The target is proteinase inhibitor I25, a cystatin domain-containing protein from Strongyloides.

Target sequence: MIGGWKPLDLNSKEVQNLGMKIVEKYNSESDEDVKFNKVSNALQQISSKTNYRLIIQTTLIEDNGKTGKIKYLDAGIFQQPGSNIEEIDIKVLKPFEL

Starting antibody Fv (chains H: and L:, each numbered sequentially; unprefixed residues are the target's): VH: QVQLQESGPGLVKPSETLSLTCTVSGGSDDNGRHFWGWIRQPPGKGLEWIGSIDESGNTVYNPSLKSRVTISVDTSKNQFSLKMNSMTAADTAVYYCARATLFIAASNPSGLTAAIDYWGQGTLVTVSS VL: QSALTQPPSVSGAPGQRVAISCTGSSANIGGGYPVHWYQQLPRTAPKLLIYGNSERASGVPDRFSGSQSGTSASLVITGLQPEDEADYFCQSFLYDTYRTVFGTGTKVTVL

Computed backbone of the complex, before any changes:
Amino acid sequence: MIGGWKPLDLNSKEVQNLGMKIVEKYNSESDEDVKFNKVSNALQQISSKTNYRLIIQTTLIEDNGKTGKIKYLDAGIFQQPGSNIEEIDIKVLKPFEL
Amino acid sequence: QVQLQESGPGLVKPSETLSLTCTVSGGSDDNGRHFWGWIRQPPGKGLEWIGSIDESGNTVYNPSLKSRVTISVDTSKNQFSLKMNSMTAADTAVYYCARATLFIAASNPSGLTAAIDYWGQGTLVTVSS
Amino acid sequence: QSALTQPPSVSGAPGQRVAISCTGSSANIGGGYPVHWYQQLPRTAPKLLIYGNSERASGVPDRFSGSQSGTSASLVITGLQPEDEADYFCQSFLYDTYRTVFGTGTKVTVL
Repeated sequence: MIGGWKPLDLNSKEVQNLGMKIVEKYNSESDEDVKFNKVSNALQQISSKTNYRLIIQTTLIEDNGKTGKIKYLDAGIFQQPGSNIEEIDIKVLKPFEL
Repeated sequence: QVQLQESGPGLVKPSETLSLTCTVSGGSDDNGRHFWGWIRQPPGKGLEWIGSIDESGNTVYNPSLKSRVTISVDTSKNQFSLKMNSMTAADTAVYYCARATLFIAASNPSGLTAAIDYWGQGTLVTVSS
Repeated sequence: QSALTQPPSVSGAPGQRVAISCTGSSANIGGGYPVHWYQQLPRTAPKLLIYGNSERASGVPDRFSGSQSGTSASLVITGLQPEDEADYFCQSFLYDTYRTVFGTGTKVTVL
């Protein structure tokens, strides 16, 4: 069943702005500092509210200011019913190593 | 358009090491997350995934083959390679290199997935004494 | 590593409908891992046909469709044409381990 999710244009201003917003929130809430590189996947769900799911490529900025490894964020942006309050849920995708 | 081309020997003696290289050419303005893999197909049989490598050189291997497989990448040459030790007649197959894209499918947004969007033409490797 | 199960062959006359099942388990298809489909014409490399259960790859005619329910997926070809004679493989991806799993393959014969 397609639950109203659709892909977004990864190069659009809307998607770019969402990606940067997510990175800003990640940096404010975590012990890490990452630099936004690009959005690698973006979905939108429109129903009574608008929700987003993004996969974002970032680069870790290490303590000495040097750029480190690539990290991917998996983020959801959800609007609470009947309000303007957004909930942003961010997870770090595990490394490609097993 | 991305193009993948396998190169390497078509004949390998038993117990020796297979060494294949995949050259990646062409391209698109594609933001997606990609990784690179090797897949083989014995004549008249199905597809078996061997392993994959990402842009940082991290690897994952099919557990049944892991002890004798190494995949590596040379980003300066747009190449990745396969080495497979201790070849036997059972390893005779067409070997494909491939690009996969990792994404969240719109039809099931709770599931992270990967599909192979580009395949090389394949190269037959025969293991024979 | 366990393969996804497909019927070895299906056949149909031109213009008919054929369906190819891809049967997994709760560990893959039933766990919400989308299914992808590949078409392999004789003596050629496979080509992506359907991804994410139901999305057609670029240039794929709309007579090809995919679906998933429970622990199984299905590829349907309507209006079967002679050029559809090929091998078809399903595939899943196990995100927790980044492992790729192929189906056993189905030969479609056009009568």

All structures and binding effects described here are predicted by computation, and none has been measured.

## Trial 1: Two heavy-chain loops

What does H:p.Arg33Leu + H:p.Ala106Pro do? H:Arg33 in CDR-H1 rests against target Tyr72, and H:Ala106 in CDR-H3 against Trp5.

Prediction: The pair ranks higher and becomes the running best. Leucine keeps the Tyr72 contact, while proline reaches Pro7 as well as Trp5. Nearby, H:Asn31 gains a hydrogen bond to the Val39 backbone, and its own backbone switches partners from Lys38 to Ser40. Nonpolar side chains plausibly suit these target rings, though neither substitution can take sole credit.

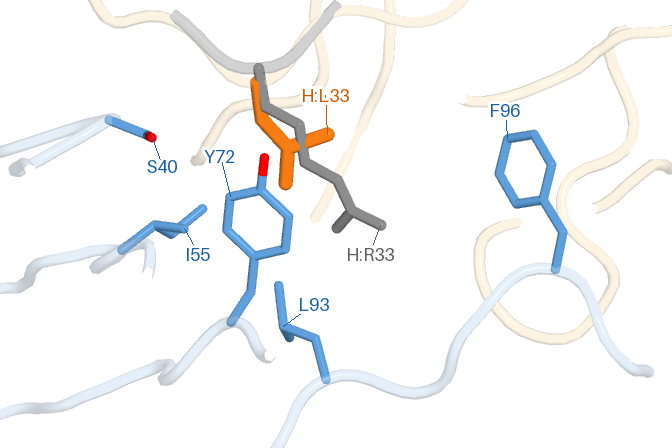
H:p.Arg33Leu near Tyr72, with the old side chain gray, the new one orange and target residues blue. The close-ups each come from a single predicted structure, whose polar contacts are dashed; the discussion ignores those that don't recur across predictions.

## Trial 2: Moving a branch

How does H:p.Thr59Leu + H:p.Ile104Leu + L:p.Tyr95Gln fare? H:Ile104 in CDR-H3 lies against Leu43, Arg53 and Ile55, its backbone hydrogen-bonded to Asn41. H:Thr59 in CDR-H2 grazes Phe96, and L:Tyr95 in CDR-L3 brushes Leu93 and Lys94.

Prediction: It ranks lower than the running best. H:Leu104 preserves isoleucine's contacts and H:Leu59 stays peripheral, but L:Gln95 makes no lasting contact and L:Tyr98 stops leaning on Lys94. The cost may lie in the light chain.

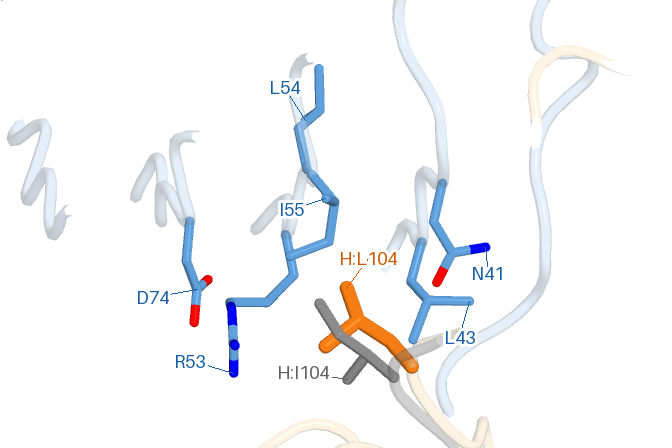
H:p.Ile104Leu among Asn41, Leu43, Arg53 and Ile55.

## Trial 3: A methyl and a hydroxyl

What follows from H:p.Ile53Val + L:p.Tyr98Phe? H:Ile53 in CDR-H2 only skims Phe96. L:Tyr98 in CDR-L3 sits against Lys94 and Phe96 and hydrogen-bonds to the Lys94 backbone.

Prediction: The calculation disfavors the pair. Valine still skims Phe96, and phenylalanine retains the ring contacts but loses the hydrogen bond. The missing hydroxyl is the likeliest cause.

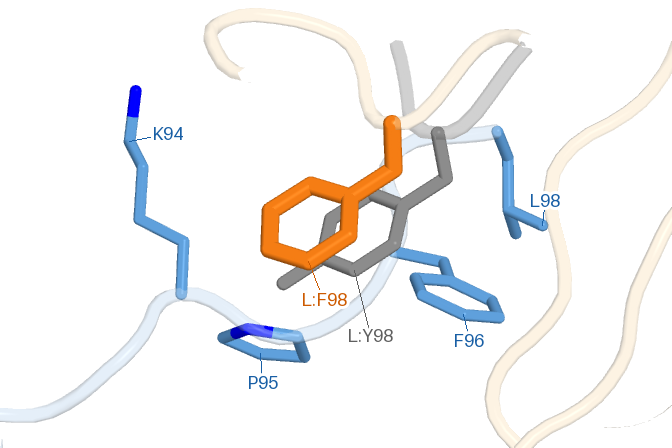
L:p.Tyr98Phe beside Lys94, Pro95 and Phe96.

## Trial 4: Two polar side chains

What about H:p.Asn31Ser + L:p.Tyr98Phe? H:Asn31 in CDR-H1 contacts Leu10 and Lys38 and hydrogen-bonds with Asn11, Val39 and Ser40. L:Tyr98 engages Lys94 and Phe96.

Prediction: This variant ranks far lower, and no reliable complex emerges. The drop exceeds that of trial 3, which shares the phenylalanine, suggesting that serine is too short to sustain asparagine's polar network.

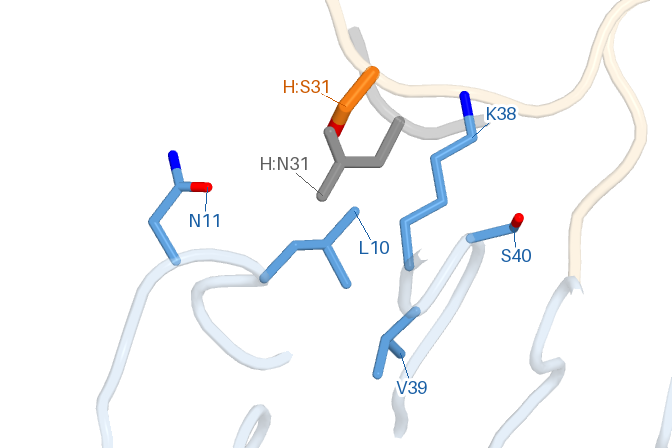
H:p.Asn31Ser near Asn11, Lys38, Val39 and Ser40.

## Trial 5: Glutamine and tyrosine

Where does H:p.Gly32Gln + H:p.Ile104Tyr land? H:Gly32 in CDR-H1 lightly touches Lys38 and Ser40, while H:Ile104 covers Leu43, Arg53 and Ile55 on the target's strands.

Prediction: It ranks lower, and the antibody shifts on the target. Tyrosine contacts Trp5, Lys6, Pro7 and Leu43, bonding to the Trp5 backbone. Glutamine finds no stable partner, and H:Asn31 loses its bonds to Asn11 and Val39. The added bulk may force this rearrangement.

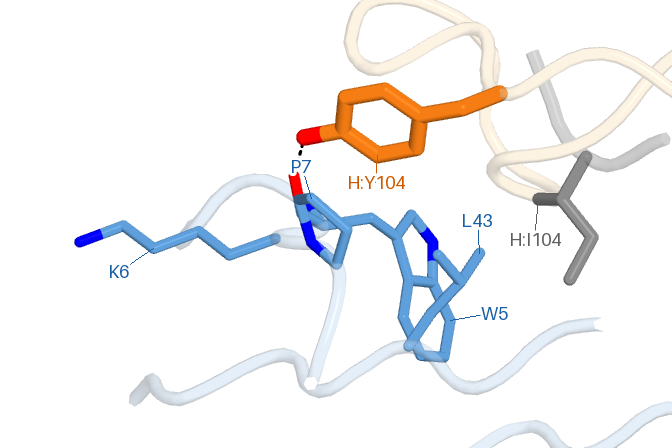
H:p.Ile104Tyr near Trp5, Pro7 and Leu43, with the old binder overlaid on the new pose.

## Trial 6: Branched side chains

What is the effect of H:p.Thr59Ile + L:p.Tyr98Val? H:Thr59 grazes Phe96, whereas L:Tyr98 rests on it and bonds to the Lys94 backbone.

Prediction: The pair is disfavored by the calculation. Isoleucine has no consistent contact and valine scarcely reaches Phe96. H:Ser56 gains a hydrogen bond to the Ile70 backbone, which apparently cannot offset losing tyrosine's ring and hydroxyl.

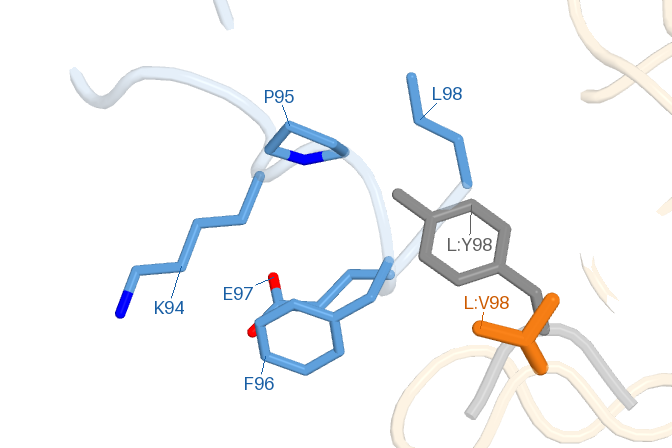
L:p.Tyr98Val beside Lys94 and Phe96.

## Trial 7: Across the heavy-chain loops

How does H:p.Gly32Asp + H:p.Asn58Met + H:p.Leu112Phe compare? H:Gly32 brushes Lys38 and Ser40, H:Asn58 in CDR-H2 meets Phe96, and H:Leu112 in CDR-H3 lies against Ile55 and Leu93.

Prediction: It ranks far lower, with an altered pose. Aspartate makes only glancing contacts and methionine keeps Phe96, but phenylalanine retains only Leu93, and H:Pro106 loses Pro7. The larger side chains may disturb how the loops settle.

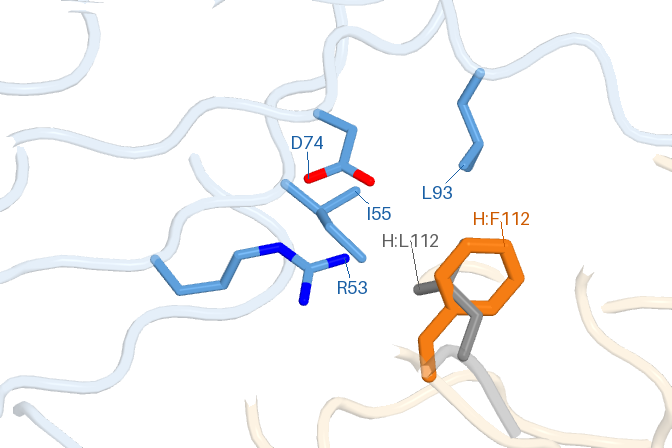
H:p.Leu112Phe near Ile55, Asp74 and Leu93.

## Trial 8: Charges and a proline

What happens with H:p.Leu33Arg + H:p.Asn58Asp + H:p.Leu102Pro? H:Leu33 contacts Tyr72, H:Asn58 contacts Phe96, and H:Leu102 in CDR-H3 skims Ile55 and Leu93.

Prediction: The calculation strongly disfavors the set and cannot place it with confidence. Arginine is accommodated in the starting design, so suspicion falls more on a charge beside Phe96 or a proline reshaping CDR-H3.

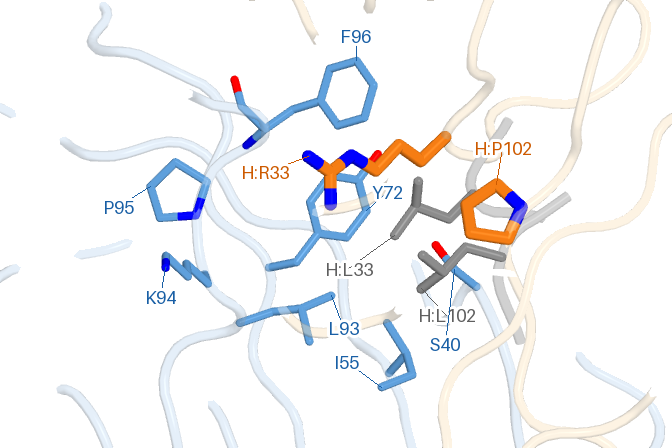
H:p.Leu33Arg + H:p.Leu102Pro with Ile55, Tyr72, Leu93 and Phe96.

## Trial 9: A nonpolar set

What comes of H:p.Gly32Leu + H:p.Leu33Ile + H:p.Ile104Phe? H:Gly32 borders Lys38 and Ser40, H:Leu33 meets Tyr72, and H:Ile104 covers Leu43, Arg53 and Ile55.

Prediction: The design ranks far lower. Leucine touches the target lightly, isoleucine adds Ser40, and phenylalanine adds packing against Asn41 without the backbone bond to it. Elsewhere H:Pro106 loses Trp5, although H:Asp29 gains a salt bridge to Lys38. These mixed changes do not readily explain so large a drop.

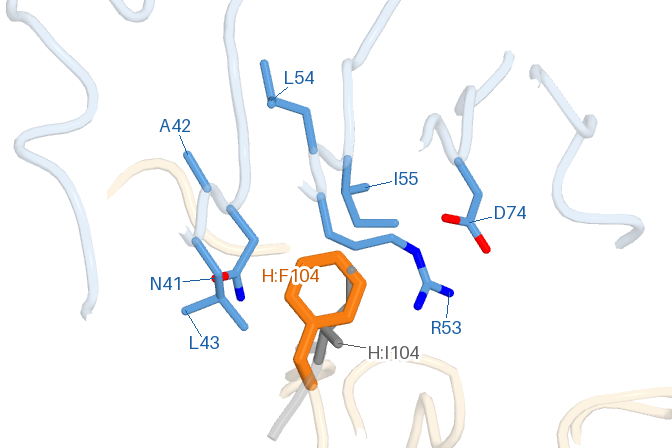
H:p.Ile104Phe among Asn41, Leu43, Arg53 and Ile55.

## Trial 10: A polar set

What comes of H:p.Ile104Lys + H:p.Gly111Gln + L:p.Asn28Asp? H:Ile104 covers Leu43, Arg53 and Ile55. Neither H:Gly111 in CDR-H3 nor L:Asn28 in CDR-L1 consistently touches the target.

Prediction: The set is favored by the calculation and becomes the running best. Lysine keeps the backbone bond to Asn41 and forms a salt bridge with Asp74, despite the positive Arg53 nearby. H:Pro106 adds Leu43, and L:Tyr98 adds a bond to the Pro95 backbone. The other new residues remain unengaged, so the salt bridge is the likeliest explanation, although lysine is not tested alone.

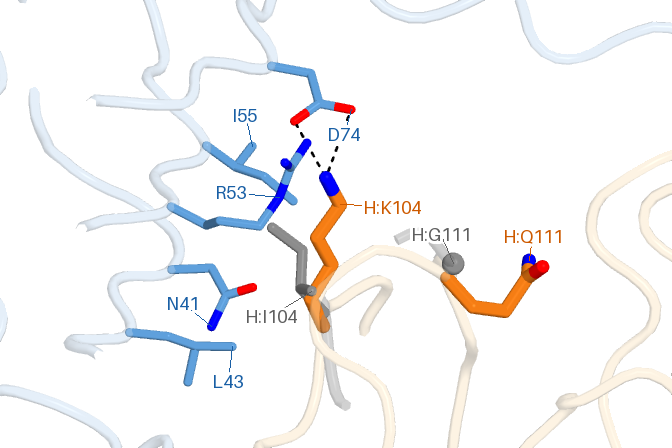
H:p.Ile104Lys + H:p.Gly111Gln with Asn41, Arg53 and Asp74.

## Trial 11: CDR-H3 and CDR-L3

How does H:p.Lys104Leu + H:p.Pro106Gln + L:p.Tyr98Phe fare? H:Lys104 pairs with Asp74, H:Pro106 nestles against Trp5, Pro7 and Leu43, and L:Tyr98 bonds to the backbone of Lys94 and Pro95.

Prediction: It ranks lower than the new running best. Leucine trades the salt bridge for contact with Leu43, Arg53 and Ile55. Glutamine keeps only Pro7, and phenylalanine only Phe96. Any of these losses could contribute.

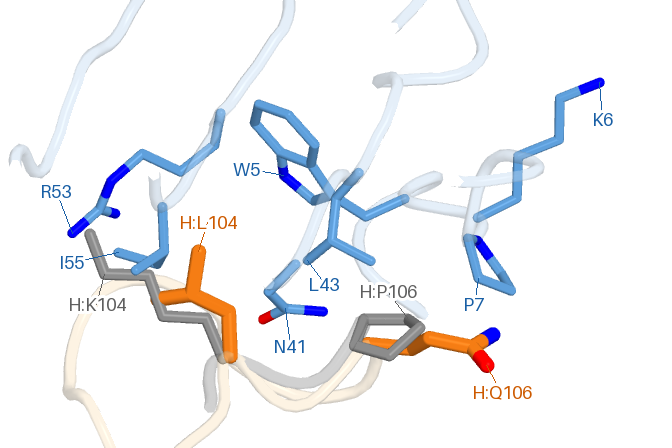
H:p.Lys104Leu + H:p.Pro106Gln with Trp5, Pro7, Leu43 and Arg53.

## Trial 12: A glycine and an aspartate

What does H:p.Gly32Leu + H:p.Asp54Asn do? H:Gly32 just reaches Ser40, and H:Asp54 in CDR-H2 lies against Phe96.

Prediction: The pair ranks far lower, with no dependable binding pose. Glycine permits backbone shapes that other residues resist, which could explain why every variant replacing H:Gly32 falls behind. An effect of the asparagine cannot be excluded.

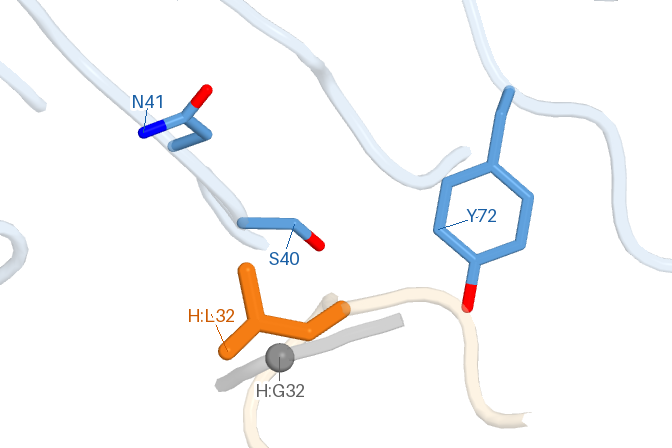
H:p.Gly32Leu near Ser40, Asn41 and Tyr72, overlaid on the earlier design's pose.

## Trial 13: Along CDR-H3

Where does H:p.Leu102Val + H:p.Phe103Thr + H:p.Pro109Glu land? H:Leu102 grazes Leu93, and H:Phe103 grazes Asn41 and Ile55. H:Pro109 rests on Trp5, its backbone bonded to Arg53.

Prediction: It is strongly disfavored by the calculation, and its placement is too uncertain to read contacts from. Removing proline and trimming two hydrophobic residues may cost the loop its shape.

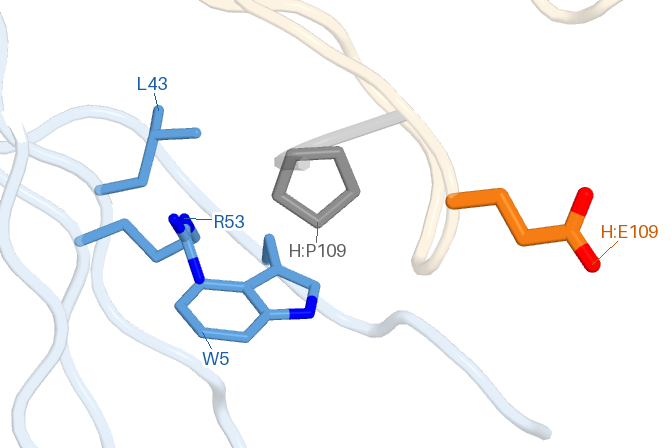
H:p.Pro109Glu near Trp5, Leu43 and Arg53, overlaid on the earlier design's pose.

## Trial 14: A histidine and a lysine

What about H:p.His34Ile + H:p.Lys104Leu? H:His34 in CDR-H1 has no regular target partner, while H:Lys104 pairs with Asp74 close to Arg53.

Prediction: The pair ranks lower. Isoleucine stays unengaged, and leucine settles against Leu43, Arg53 and Ile55, keeping the Asn41 bond. This suggests that the salt bridge is worth more than the packing that replaces it.

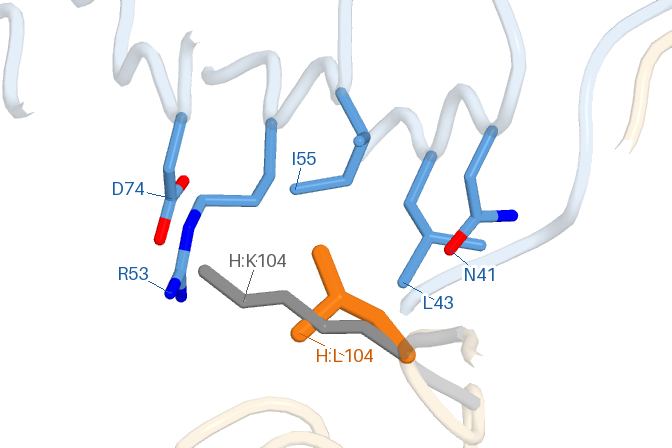
H:p.Lys104Leu among Leu43, Arg53, Ile55 and Asp74.

## Trial 15: Changing rings

What follows from H:p.Pro109Val + L:p.Asp96Gln + L:p.Tyr98Trp? H:Pro109 engages Trp5 and Arg53, L:Asp96 in CDR-L3 brushes Lys94, and L:Tyr98 holds the stretch from Lys94 to Phe96.

Prediction: The variant ranks far lower and yields no trustworthy complex. Tryptophan may not fit where tyrosine bonds to the backbone, and valine lacks proline's constraint on the loop, but their effects cannot be separated.

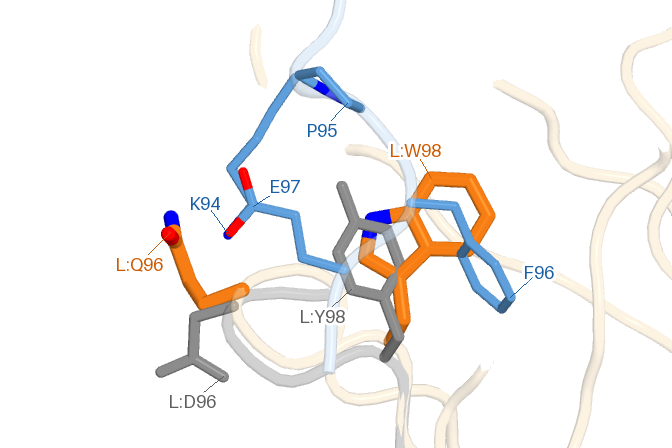
L:p.Tyr98Trp + L:p.Asp96Gln near Lys94 and Phe96, overlaid on the earlier design's pose.

## Trial 16: Around Phe96 and Leu93

How does H:p.Phe35Pro + H:p.Thr59Leu + H:p.Leu112Phe compare? H:Phe35 in CDR-H1 presses against Phe96. H:Thr59 skims the target's last residues, and H:Leu112 skims Ile55, Asp74 and Leu93.

Prediction: The calculation strongly disfavors it and leaves the pose unresolved. Proline removes an aromatic partner for Phe96 and may distort the backbone, though both other substitutions also appear in earlier disfavored variants.

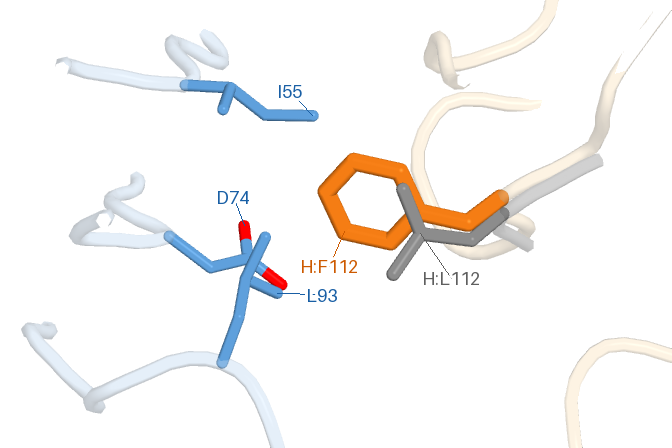
H:p.Leu112Phe near Ile55, Asp74 and Leu93, overlaid on the earlier design's pose.

## Trial 17: Beside basic residues

What happens with H:p.Ser110Gln + L:p.Tyr95Lys? H:Ser110 in CDR-H3 makes slight contact with Arg53, as L:Tyr95 does with Leu93 and Lys94.

Prediction: The pair ranks far lower, without a credible docked arrangement. Such light contacts do not explain the drop, although the new lysine might repel target Lys94.

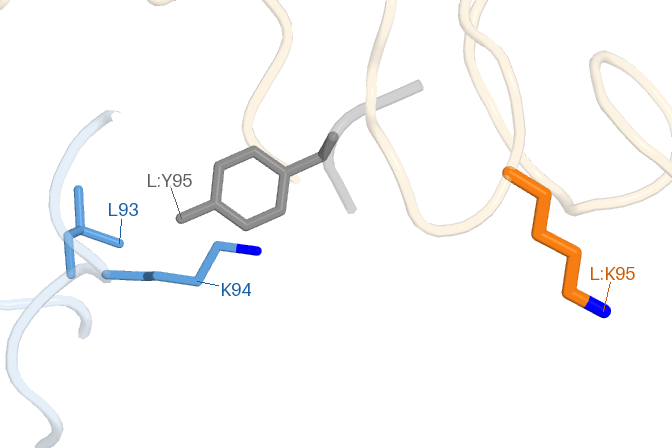
L:p.Tyr95Lys near Leu93 and Lys94, overlaid on the earlier design's pose.

## Trial 18: Revisiting starting residues

What is the effect of H:p.Leu33Arg + H:p.Lys104Ile? H:Leu33 rests on Tyr72, and H:Lys104 pairs with Asp74.

Prediction: It ranks lower than the running best. Arginine keeps Tyr72, while isoleucine contacts Asn41, Leu43, Arg53 and Ile55. H:Asn31 exchanges its Val39 and Ser40 bonds for a backbone bond to Lys38, and H:Pro106 loses Leu43. The missing salt bridge probably matters, and the CDR-H1 rearrangement may too.

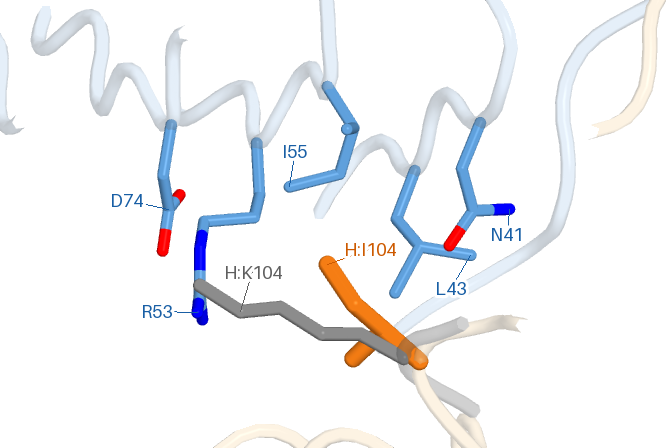
H:p.Lys104Ile among Asn41, Leu43, Arg53 and Asp74.

## What the target wants

The best design overall comes from trial 10 and carries H:p.Arg33Leu + H:p.Ile104Lys + H:p.Ala106Pro + H:p.Gly111Gln + L:p.Asn28Asp. It ranks higher than the start, and its interface is predicted with confidence.

Final sequence: VH: QVQLQESGPGLVKPSETLSLTCTVSGGSDDNGLHFWGWIRQPPGKGLEWIGSIDESGNTVYNPSLKSRVTISVDTSKNQFSLKMNSMTAADTAVYYCARATLFKAPSNPSQLTAAIDYWGQGTLVTVSS VL: QSALTQPPSVSGAPGQRVAISCTGSSADIGGGYPVHWYQQLPRTAPKLLIYGNSERASGVPDRFSGSQSGTSASLVITGLQPEDEADYFCQSFLYDTYRTVFGTGTKVTVL

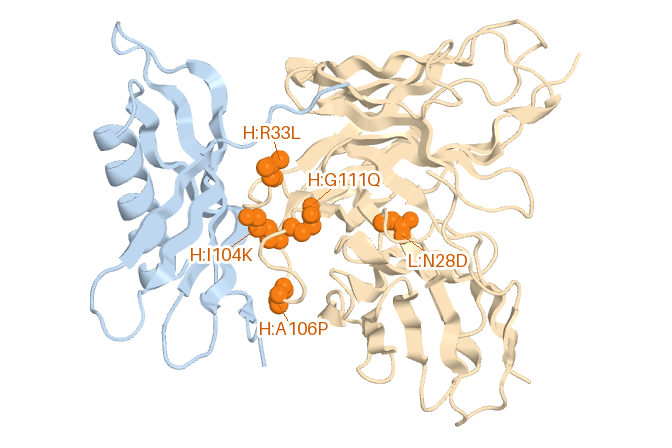
The final complex, with the target pale blue, the binder pale orange and side chains that differ from the start as orange spheres.

Along the target's strands, the predictions favor a long, positive side chain that reaches Asp74: designs with H:Lys104 outrank those with leucine, isoleucine or an aromatic ring there. They also favor compact, nonpolar rings against Trp5, supplied by H:Pro106 and H:Pro109. In CDR-H1 they prefer H:Asn31 for hydrogen bonds to Val39 and Ser40, followed by the tiny H:Gly32 and a nonpolar H:Leu33 against Tyr72.

At the target's tail, the modelled interface surrounds Phe96 with H:Phe35, H:Ser52, H:Asp54, H:Asn58 and H:Val60. L:Tyr98 completes it, apparently needing both its ring and its hydroxyl.

The predictions argue against replacing that tyrosine or H:Pro109, enlarging H:Gly32 or H:Leu112, and putting proline in place of H:Phe35 or H:Leu102. Because every trial combines substitutions, each of these preferences remains an inference.